# Designing an antibody against a cold-shock protein

The target is a cold-shock protein from a candidate division WOR-3 bacterium, and the sequence may cover just one domain. Proteins of this family are small beta barrels that bind single-stranded nucleic acids.

Target sequence: MQRGQVKWYDEQRGFGFIRAEVGDRDVFVYSEDIVDKGERVLKPGEWVKFEITEAAQGPRAVNVQRELASVKD

Starting antibody Fv: VH: QVQLVESGGGVVQPGRSLRLSCAASGFTFIDNLMHWVRQTTGKGLEWVAIINAAEGSKYYADSVKGRLTISRDNSKNTLYLQMNSLRVEDTALYYCAREEKRGNRTLLGMDIWGQGTMVTVSS VL: DIQMTQSPSTLSASVGDRVTITCRASQSVRNLLAWYQQKPGKAPNLLIYKASTLFSGVPSRFSGSGSGTEFTLTISSLQPDDFATYYCQQNNMPQTFGQGTRVEIK

Predicted structure:
Amino acid sequence: MQRGQVKWYDEQRGFGFIRAEVGDRDVFVYSEDIVDKGERVLKPGEWVKFEITEAAQGPRAVNVQRELASVKD
Amino acid sequence: QVQLVESGGGVVQPGRSLRLSCAASGFTFIDNLMHWVRQTTGKGLEWVAIINAAEGSKYYADSVKGRLTISRDNSKNTLYLQMNSLRVEDTALYYCAREEKRGNRTLLGMDIWGQGTMVTVSS
Amino acid sequence: DIQMTQSPSTLSASVGDRVTITCRASQSVRNLLAWYQQKPGKAPNLLIYKASTLFSGVPSRFSGSGSGTEFTLTISSLQPDDFATYYCQQNNMPQTFGQGTRVEIK
Repeated sequence: MQRGQVKWYDEQRGFGFIRAEVGDRDVFVYSEDIVDKGERVLKPGEWVKFEITEAAQGPRAVNVQRELASVKD
Repeated sequence: QVQLVESGGGVVQPGRSLRLSCAASGFTFIDNLMHWVRQTTGKGLEWVAIINAAEGSKYYADSVKGRLTISRDNSKNTLYLQMNSLRVEDTALYYCAREEKRGNRTLLGMDIWGQGTMVTVSS
Repeated sequence: DIQMTQSPSTLSASVGDRVTITCRASQSVRNLLAWYQQKPGKAPNLLIYKASTLFSGVPSRFSGSGSGTEFTLTISSLQPDDFATYYCQQNNMPQTFGQGTRVEIK
């Protein structure tokens, strides 16, 4: 898993970008890849953990979770 | 007065490069999404690329990915399209367009357009 | 890519007519559908976004309906200013336009 900061998220499209902390590059995020127990919606400026997979459009974030949402029952 | 003005078009041979500019005025450029759209008589309107607000995350149509690069200079209120390895099928009238953004919600439509700059790629 | 198909390609009508243009998507685009008007030599103008929301300043004779894969633009009483080409656009990512519908004077 790596870490990044949400730069842009369009709630209506279910699509956005994360700036990866390592490499300083933009990585696509789709609402379907947000696995956090909270909202499947990101806010600009949030820090997230994720894995990168390579997709046709470029690097894509999968298993995206908010850093502050790691509390378990 | 809200306005977008494209420039930099011209006639070039295949394989050459051009850089298009889009000068924005009358609105807060940095807050808005910006698009390039192109138009031909044969294919009509074709969406090319989008760049998000301040720090420019980008998305491209498959037909142009790897050859065309969208960018913005927010200090100059200017949008760019760098066009490399041009092909005959890139011949079109190129528009820049704004998609208004308020907070974290976008309009979901391009509400301001320029008048276009013509690019002709021919031998 | 999501294919957008408009019909008809050309439509002849008279001032006062009710005009209907349809747009079909190859897969669901939910309500992420916009309509644009374009006159010769001019850039497109936004008419409708989110399938049915009228853009500011657009006359109320324009309306949009539909969701998923089938969408309609209606002009309730055609005016001289409405003779133009109309495009639908789905605006997921990547975005695509329909081929256009030219509305001509009869």

The site spans strands carrying the aromatic Trp8, Phe15, Phe17, Phe28 and Tyr30 and the charged Lys7, Asp10 and Asp26. Neighbouring loops add Gln12, Arg13 and Gln57.

Antibody residues are marked HC (heavy chain) or LC (light chain) and numbered sequentially along each chain; unmarked residues are the target's. Each round compares one replacement with the parent, the best design so far. All structures and binding outcomes here are computed predictions, not laboratory measurements.

## Round 1: HC Leu108Ser

Problem: What does HC Leu108Ser, a small polar replacement in CDR-H3, do?

Solution: Predicted binding is weaker. Neither the starting design nor the variant is placed reliably on the target, so no contact can be blamed.

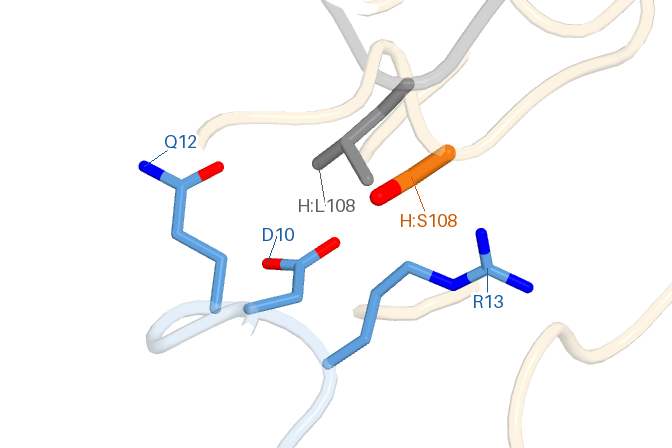
HC Leu108Ser with Asp10, Gln12 and Arg13; old side chains are gray, new ones orange and target residues blue. In every panel, a dashed line is a polar contact in that particular model; the discussion ignores those that don't recur across predictions.

## Round 2: HC Leu108Phe

Problem: How does an aromatic ring fare there, with HC Leu108Phe?

Solution: It is predicted to be damaging. Phenylalanine stays hydrophobic but is bulkier and flatter; with the docking still uncertain, we cannot tell whether that matters.

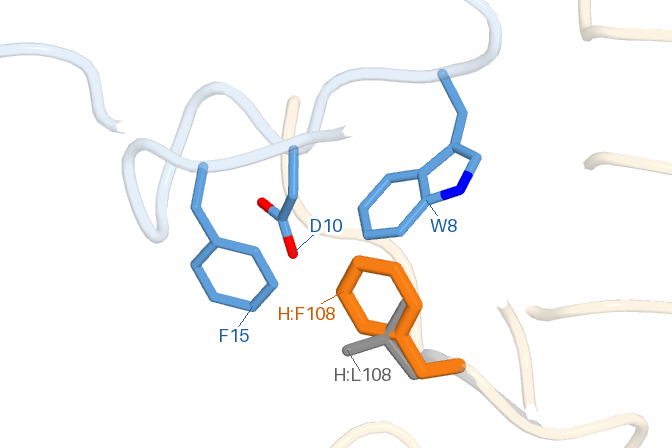
HC Leu108Phe with Trp8, Asp10 and Phe15, the old binder overlaid on the new pose.

## Round 3: LC Arg30Ala

Problem: What follows from LC Arg30Ala in CDR-L1?

Solution: Predicted binding weakens. A positive charge and a hydrogen-bond donor are gone, but neither model is dependable enough to identify a partner for them.

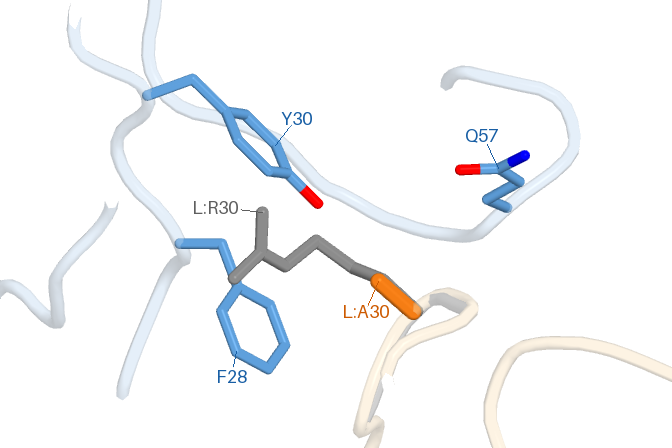
LC Arg30Ala with Phe28, Tyr30 and Gln57, the old binder overlaid on the new pose.

## Round 4: LC Leu32Gly

Problem: How does CDR-L1 respond to LC Leu32Gly?

Solution: The replacement is predicted to be damaging. Glycine removes hydrophobic surface and can loosen a loop, though the unsettled docking leaves the cause open.

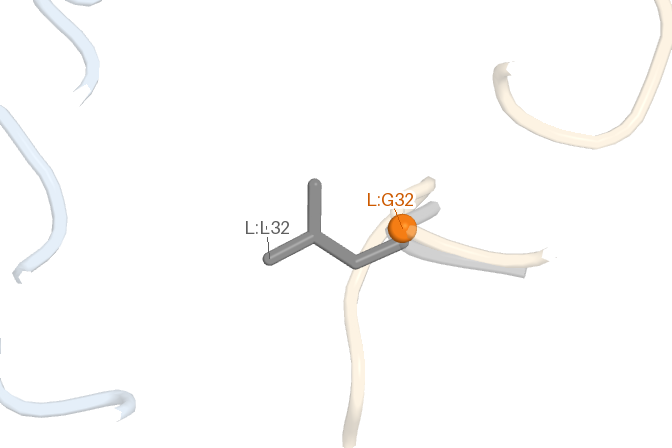
LC Leu32Gly, the old binder overlaid on the new pose, with no target residue close enough to draw.

## Round 5: HC Tyr59Pro

Problem: What happens with HC Tyr59Pro in CDR-H2?

Solution: Weaker binding is predicted. Proline removes the aromatic ring and constrains the backbone. Either might hurt, but there are no trustworthy contacts to consult.

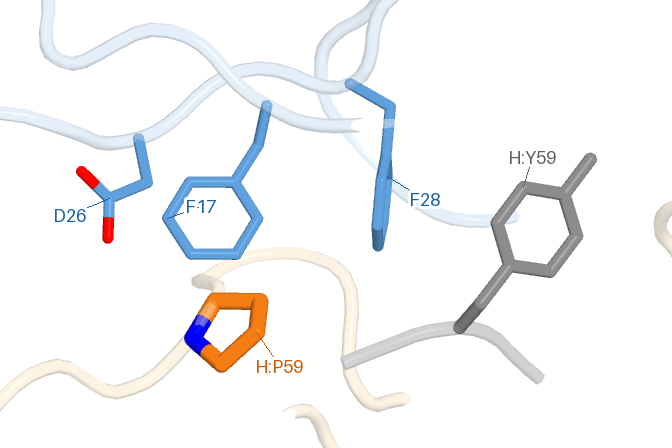
HC Tyr59Pro with Phe17, Asp26 and Phe28, the old binder overlaid on the new pose.

## Round 6: LC Leu32Tyr

Problem: What about a larger CDR-L1 side chain, LC Leu32Tyr?

Solution: Predicted binding is weaker, and the placement remains uncertain. Leucine is favored over both a smaller and a larger residue, so the starting design is still the parent.

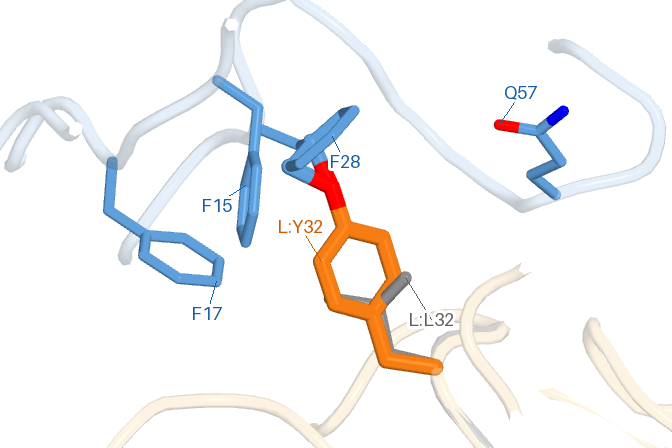
LC Leu32Tyr with Phe15, Phe17, Phe28 and Gln57, the old binder overlaid on the new pose.

## Round 7: HC Lys58Ser

Problem: What comes of shortening a CDR-H2 side chain with HC Lys58Ser?

Solution: Predicted binding is stronger, and this becomes the parent. The antibody now has a credible position on the target, with the serine only grazing Phe17 and Phe28. Such light contact suggests that the gain comes from removing a long, charged side chain near these rings.

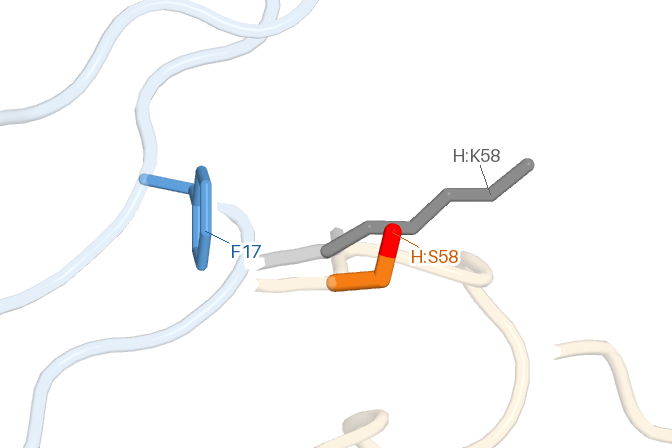
HC Lys58Ser with Phe17.

## Round 8: HC Ile50Val

Problem: Does trimming one carbon from CDR-H2 with HC Ile50Val matter?

Solution: It is predicted to be tolerated, with no clear gain. Both residues just brush Trp8, which may explain the indifference. HC Thr106 loses its hydrogen bond to Asp10 at no evident cost. The parent keeps isoleucine.

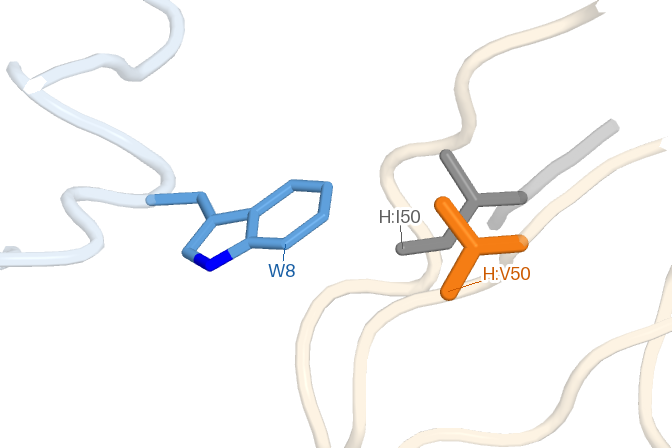
HC Ile50Val with Trp8.

## Round 9: HC Leu108Gln

Problem: How does the current parent take HC Leu108Gln in CDR-H3?

Solution: Predicted binding drops. The leucine rests against Gln12 and Arg13, whereas the glutamine variant cannot be placed reliably. A polar amide may be a poorer partner for the carbon stems of those side chains.

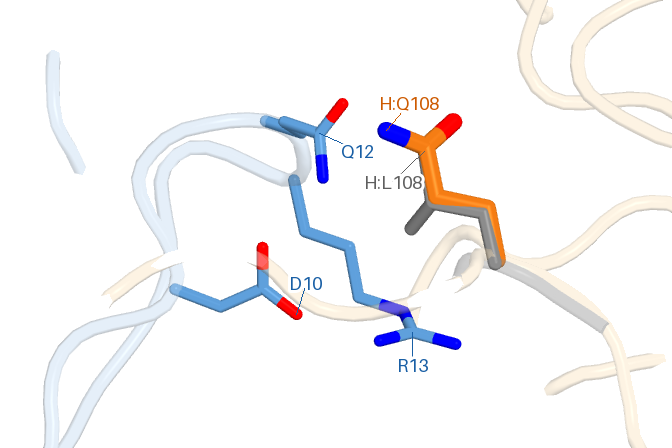
HC Leu108Gln with Asp10, Gln12 and Arg13, the variant overlaid on the parent's pose.

## Round 10: HC Leu108Gly

Problem: And what if HC Leu108Gly removes that side chain entirely?

Solution: This is predicted to be severely damaging. Nothing replaces the leucine against Gln12 and Arg13, and the docking becomes uncertain. Together with serine, phenylalanine and glutamine, this suggests that both leucine's shape and its hydrophobicity count.

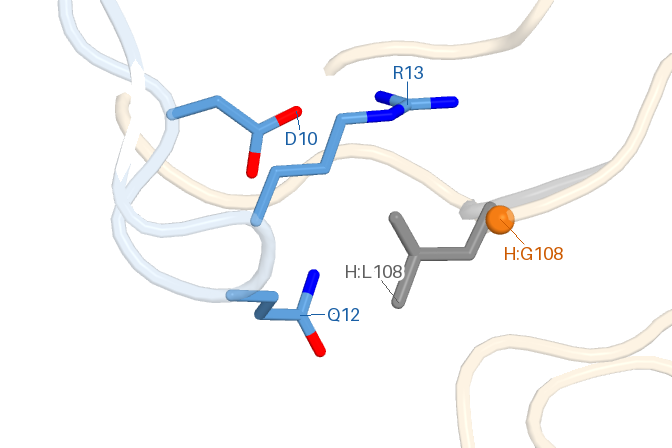
HC Leu108Gly with Asp10, Gln12 and Arg13, the variant overlaid on the parent's pose.

## Round 11: HC Glu99Arg

Problem: What does reversing a CDR-H3 charge with HC Glu99Arg do?

Solution: Predicted binding is much weaker. The glutamate forms a salt bridge with Arg13, and the variant has no dependable placement. A second positive charge would be expected to repel Arg13.

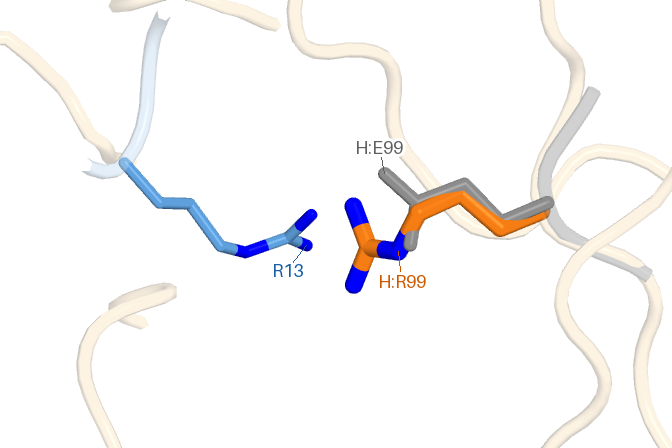
HC Glu99Arg with Arg13, the variant overlaid on the parent's pose.

## Round 12: HC Glu99Asn

Problem: How does a neutral residue compare, with HC Glu99Asn?

Solution: Much weaker binding is again predicted, and the docking is unresolved. Asparagine is shorter and cannot form the salt bridge. Since it brings no repulsion, losing the pairing with Arg13 is probably costly in itself.

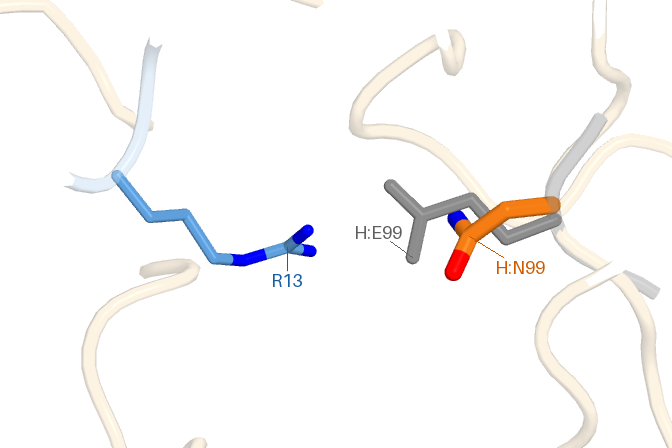
HC Glu99Asn with Arg13, the variant overlaid on the parent's pose.

## Round 13: HC Ser57Asn

Problem: What is the effect of HC Ser57Asn in CDR-H2?

Solution: It is predicted to be advantageous and is carried forward. Like serine, asparagine lies against Phe17 and hydrogen-bonds to Asp26, but it also reaches Lys7. HC Glu55 now meets Trp8, HC Tyr59 meets Phe17 and HC Lys65 meets Gln57, while HC Thr106 loses a hydrogen bond to Arg13. The longer polar side chain seems to seat the loop more snugly.

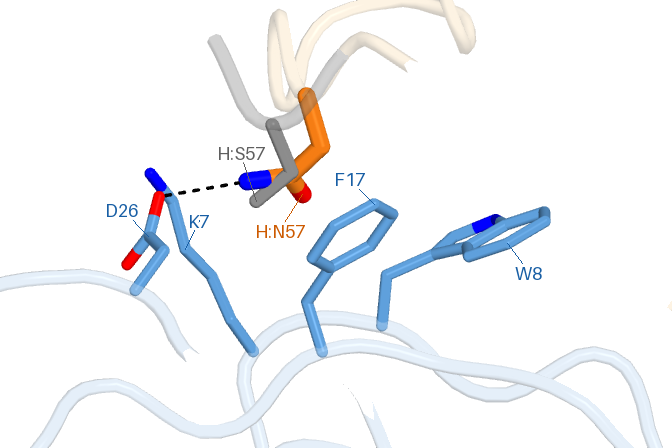
HC Ser57Asn with Lys7, Trp8, Phe17 and Asp26.

## Round 14: HC Glu55Tyr

Problem: What happens when HC Glu55Tyr puts a ring into CDR-H2?

Solution: Predicted binding is weaker. Glutamate lies against Trp8, but tyrosine leans on Lys7 instead. HC Thr106 regains its bond to Arg13, yet HC Tyr59 leaves Phe17 and LC Met93 loses its backbone hydrogen bond to Tyr30. The bulky ring may nudge the whole interface out of position.

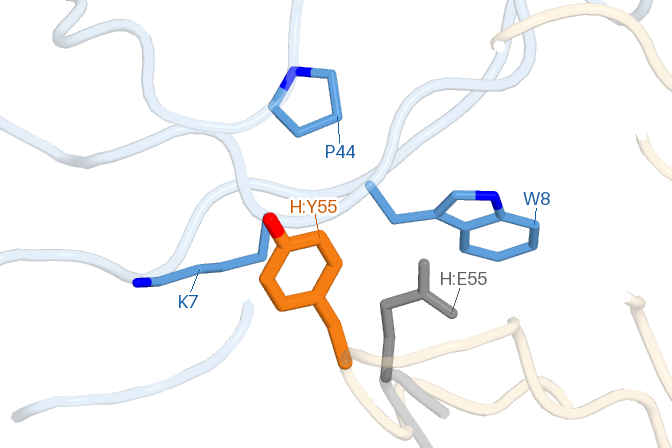
HC Glu55Tyr with Lys7, Trp8 and Pro44.

## Round 15: HC Tyr59Phe

Problem: What does removing a CDR-H2 hydroxyl with HC Tyr59Phe change?

Solution: Predicted binding is much stronger, giving a new parent. Both rings nestle against Phe15, Phe17, Phe28 and Gln57, and only tyrosine's hydrogen bond to Tyr30 disappears. The contacts alone do not explain the gain. Perhaps burying a hydroxyl in this hydrophobic patch costs more than its bond returns.

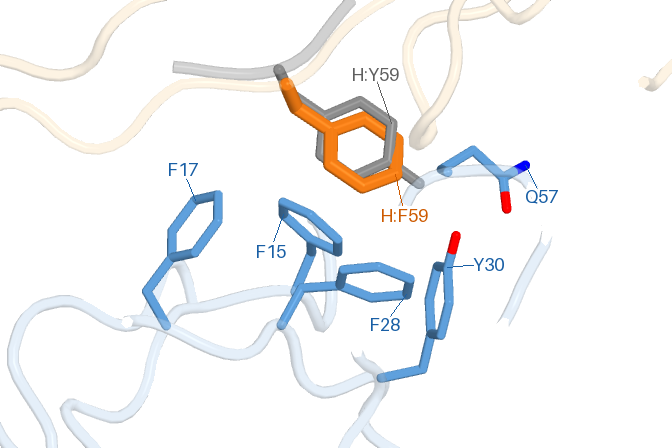
HC Tyr59Phe with Phe15, Phe17, Phe28, Tyr30 and Gln57.

## Round 16: HC Phe59Val

Problem: How does a smaller hydrophobic residue do there, with HC Phe59Val?

Solution: It is predicted to be highly damaging. Valine reaches only Phe15, giving up Phe17, Phe28 and Gln57. LC Pro94 gains contact with Gln57, but the hydrogen bonds from HC Thr106 to Asp10 and from LC Met93 to Tyr30 vanish. The patch appears to need a ring's breadth.

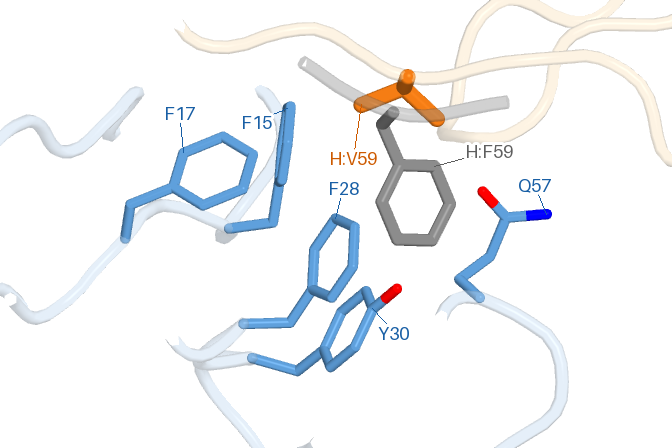
HC Phe59Val with Phe15, Phe17, Phe28, Tyr30 and Gln57.

## Round 17: HC Glu55Thr

Problem: What results from a short, neutral CDR-H2 residue, HC Glu55Thr?

Solution: Stronger binding is predicted, and the replacement is kept. Threonine retains the backbone hydrogen bond to Lys7 that glutamate makes in this parent, but drops the contact with Trp8. HC Asn57 now touches Trp8, while HC Phe59 slips off Phe17. A compact residue may give its neighbours room to settle, which would also fit the tyrosine result.

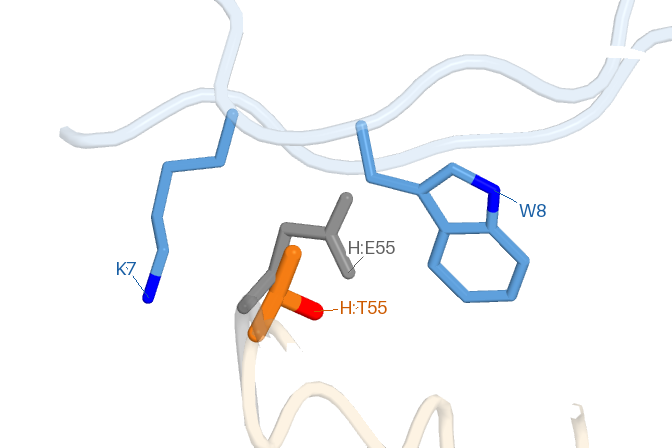
HC Glu55Thr with Lys7 and Trp8.

## The resulting design

The best design carries HC Glu55Thr/Ser57Asn/Lys58Ser/Tyr59Phe, all in CDR-H2. Its predicted binding is much stronger than the starting design's, and its interface is modelled with confidence.

Final sequence: VH: QVQLVESGGGVVQPGRSLRLSCAASGFTFIDNLMHWVRQTTGKGLEWVAIINAATGNSFYADSVKGRLTISRDNSKNTLYLQMNSLRVEDTALYYCAREEKRGNRTLLGMDIWGQGTMVTVSS VL: DIQMTQSPSTLSASVGDRVTITCRASQSVRNLLAWYQQKPGKAPNLLIYKASTLFSGVPSRFSGSGSGTEFTLTISSLQPDDFATYYCQQNNMPQTFGQGTRVEIK

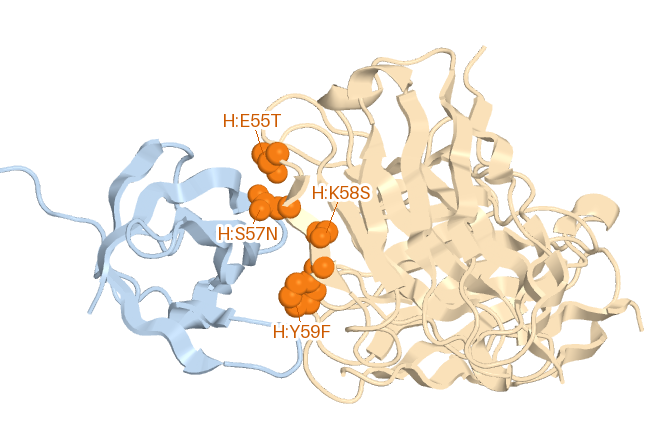
The final complex, with the target pale blue, the binder pale orange and side chains that differ from the start as orange spheres.

## What this target wants from a binder

On the aromatic face, the predictions favor a plain ring at HC 59, where phenylalanine covers Phe15, Phe28 and Gln57. Beside it they favor modest, neutral polar residues: asparagine at HC 57 to touch Trp8 and Phe17 and bond to Asp26, serine at HC 58, and threonine at HC 55, whose backbone bonds to Lys7.

Around Arg13, they favor a negative charge at HC 99 and leucine at HC 108. They also favor keeping LC Arg30 and LC Leu32. In the final model, the former bonds to the backbone of Gln12 and Arg13, and the latter lies against Arg13.

Other modelled contacts go untested, including HC Leu33 and HC Asn52 with Trp8, HC Thr106 with Asp10, and LC Met93 with Arg13, Phe15 and Tyr30.

The predictions argue against losing the salt bridge to Arg13, giving up the ring at HC 59, placing a bulky ring at HC 55 or lysine at HC 58, and making HC 108 smaller, polar or aromatic.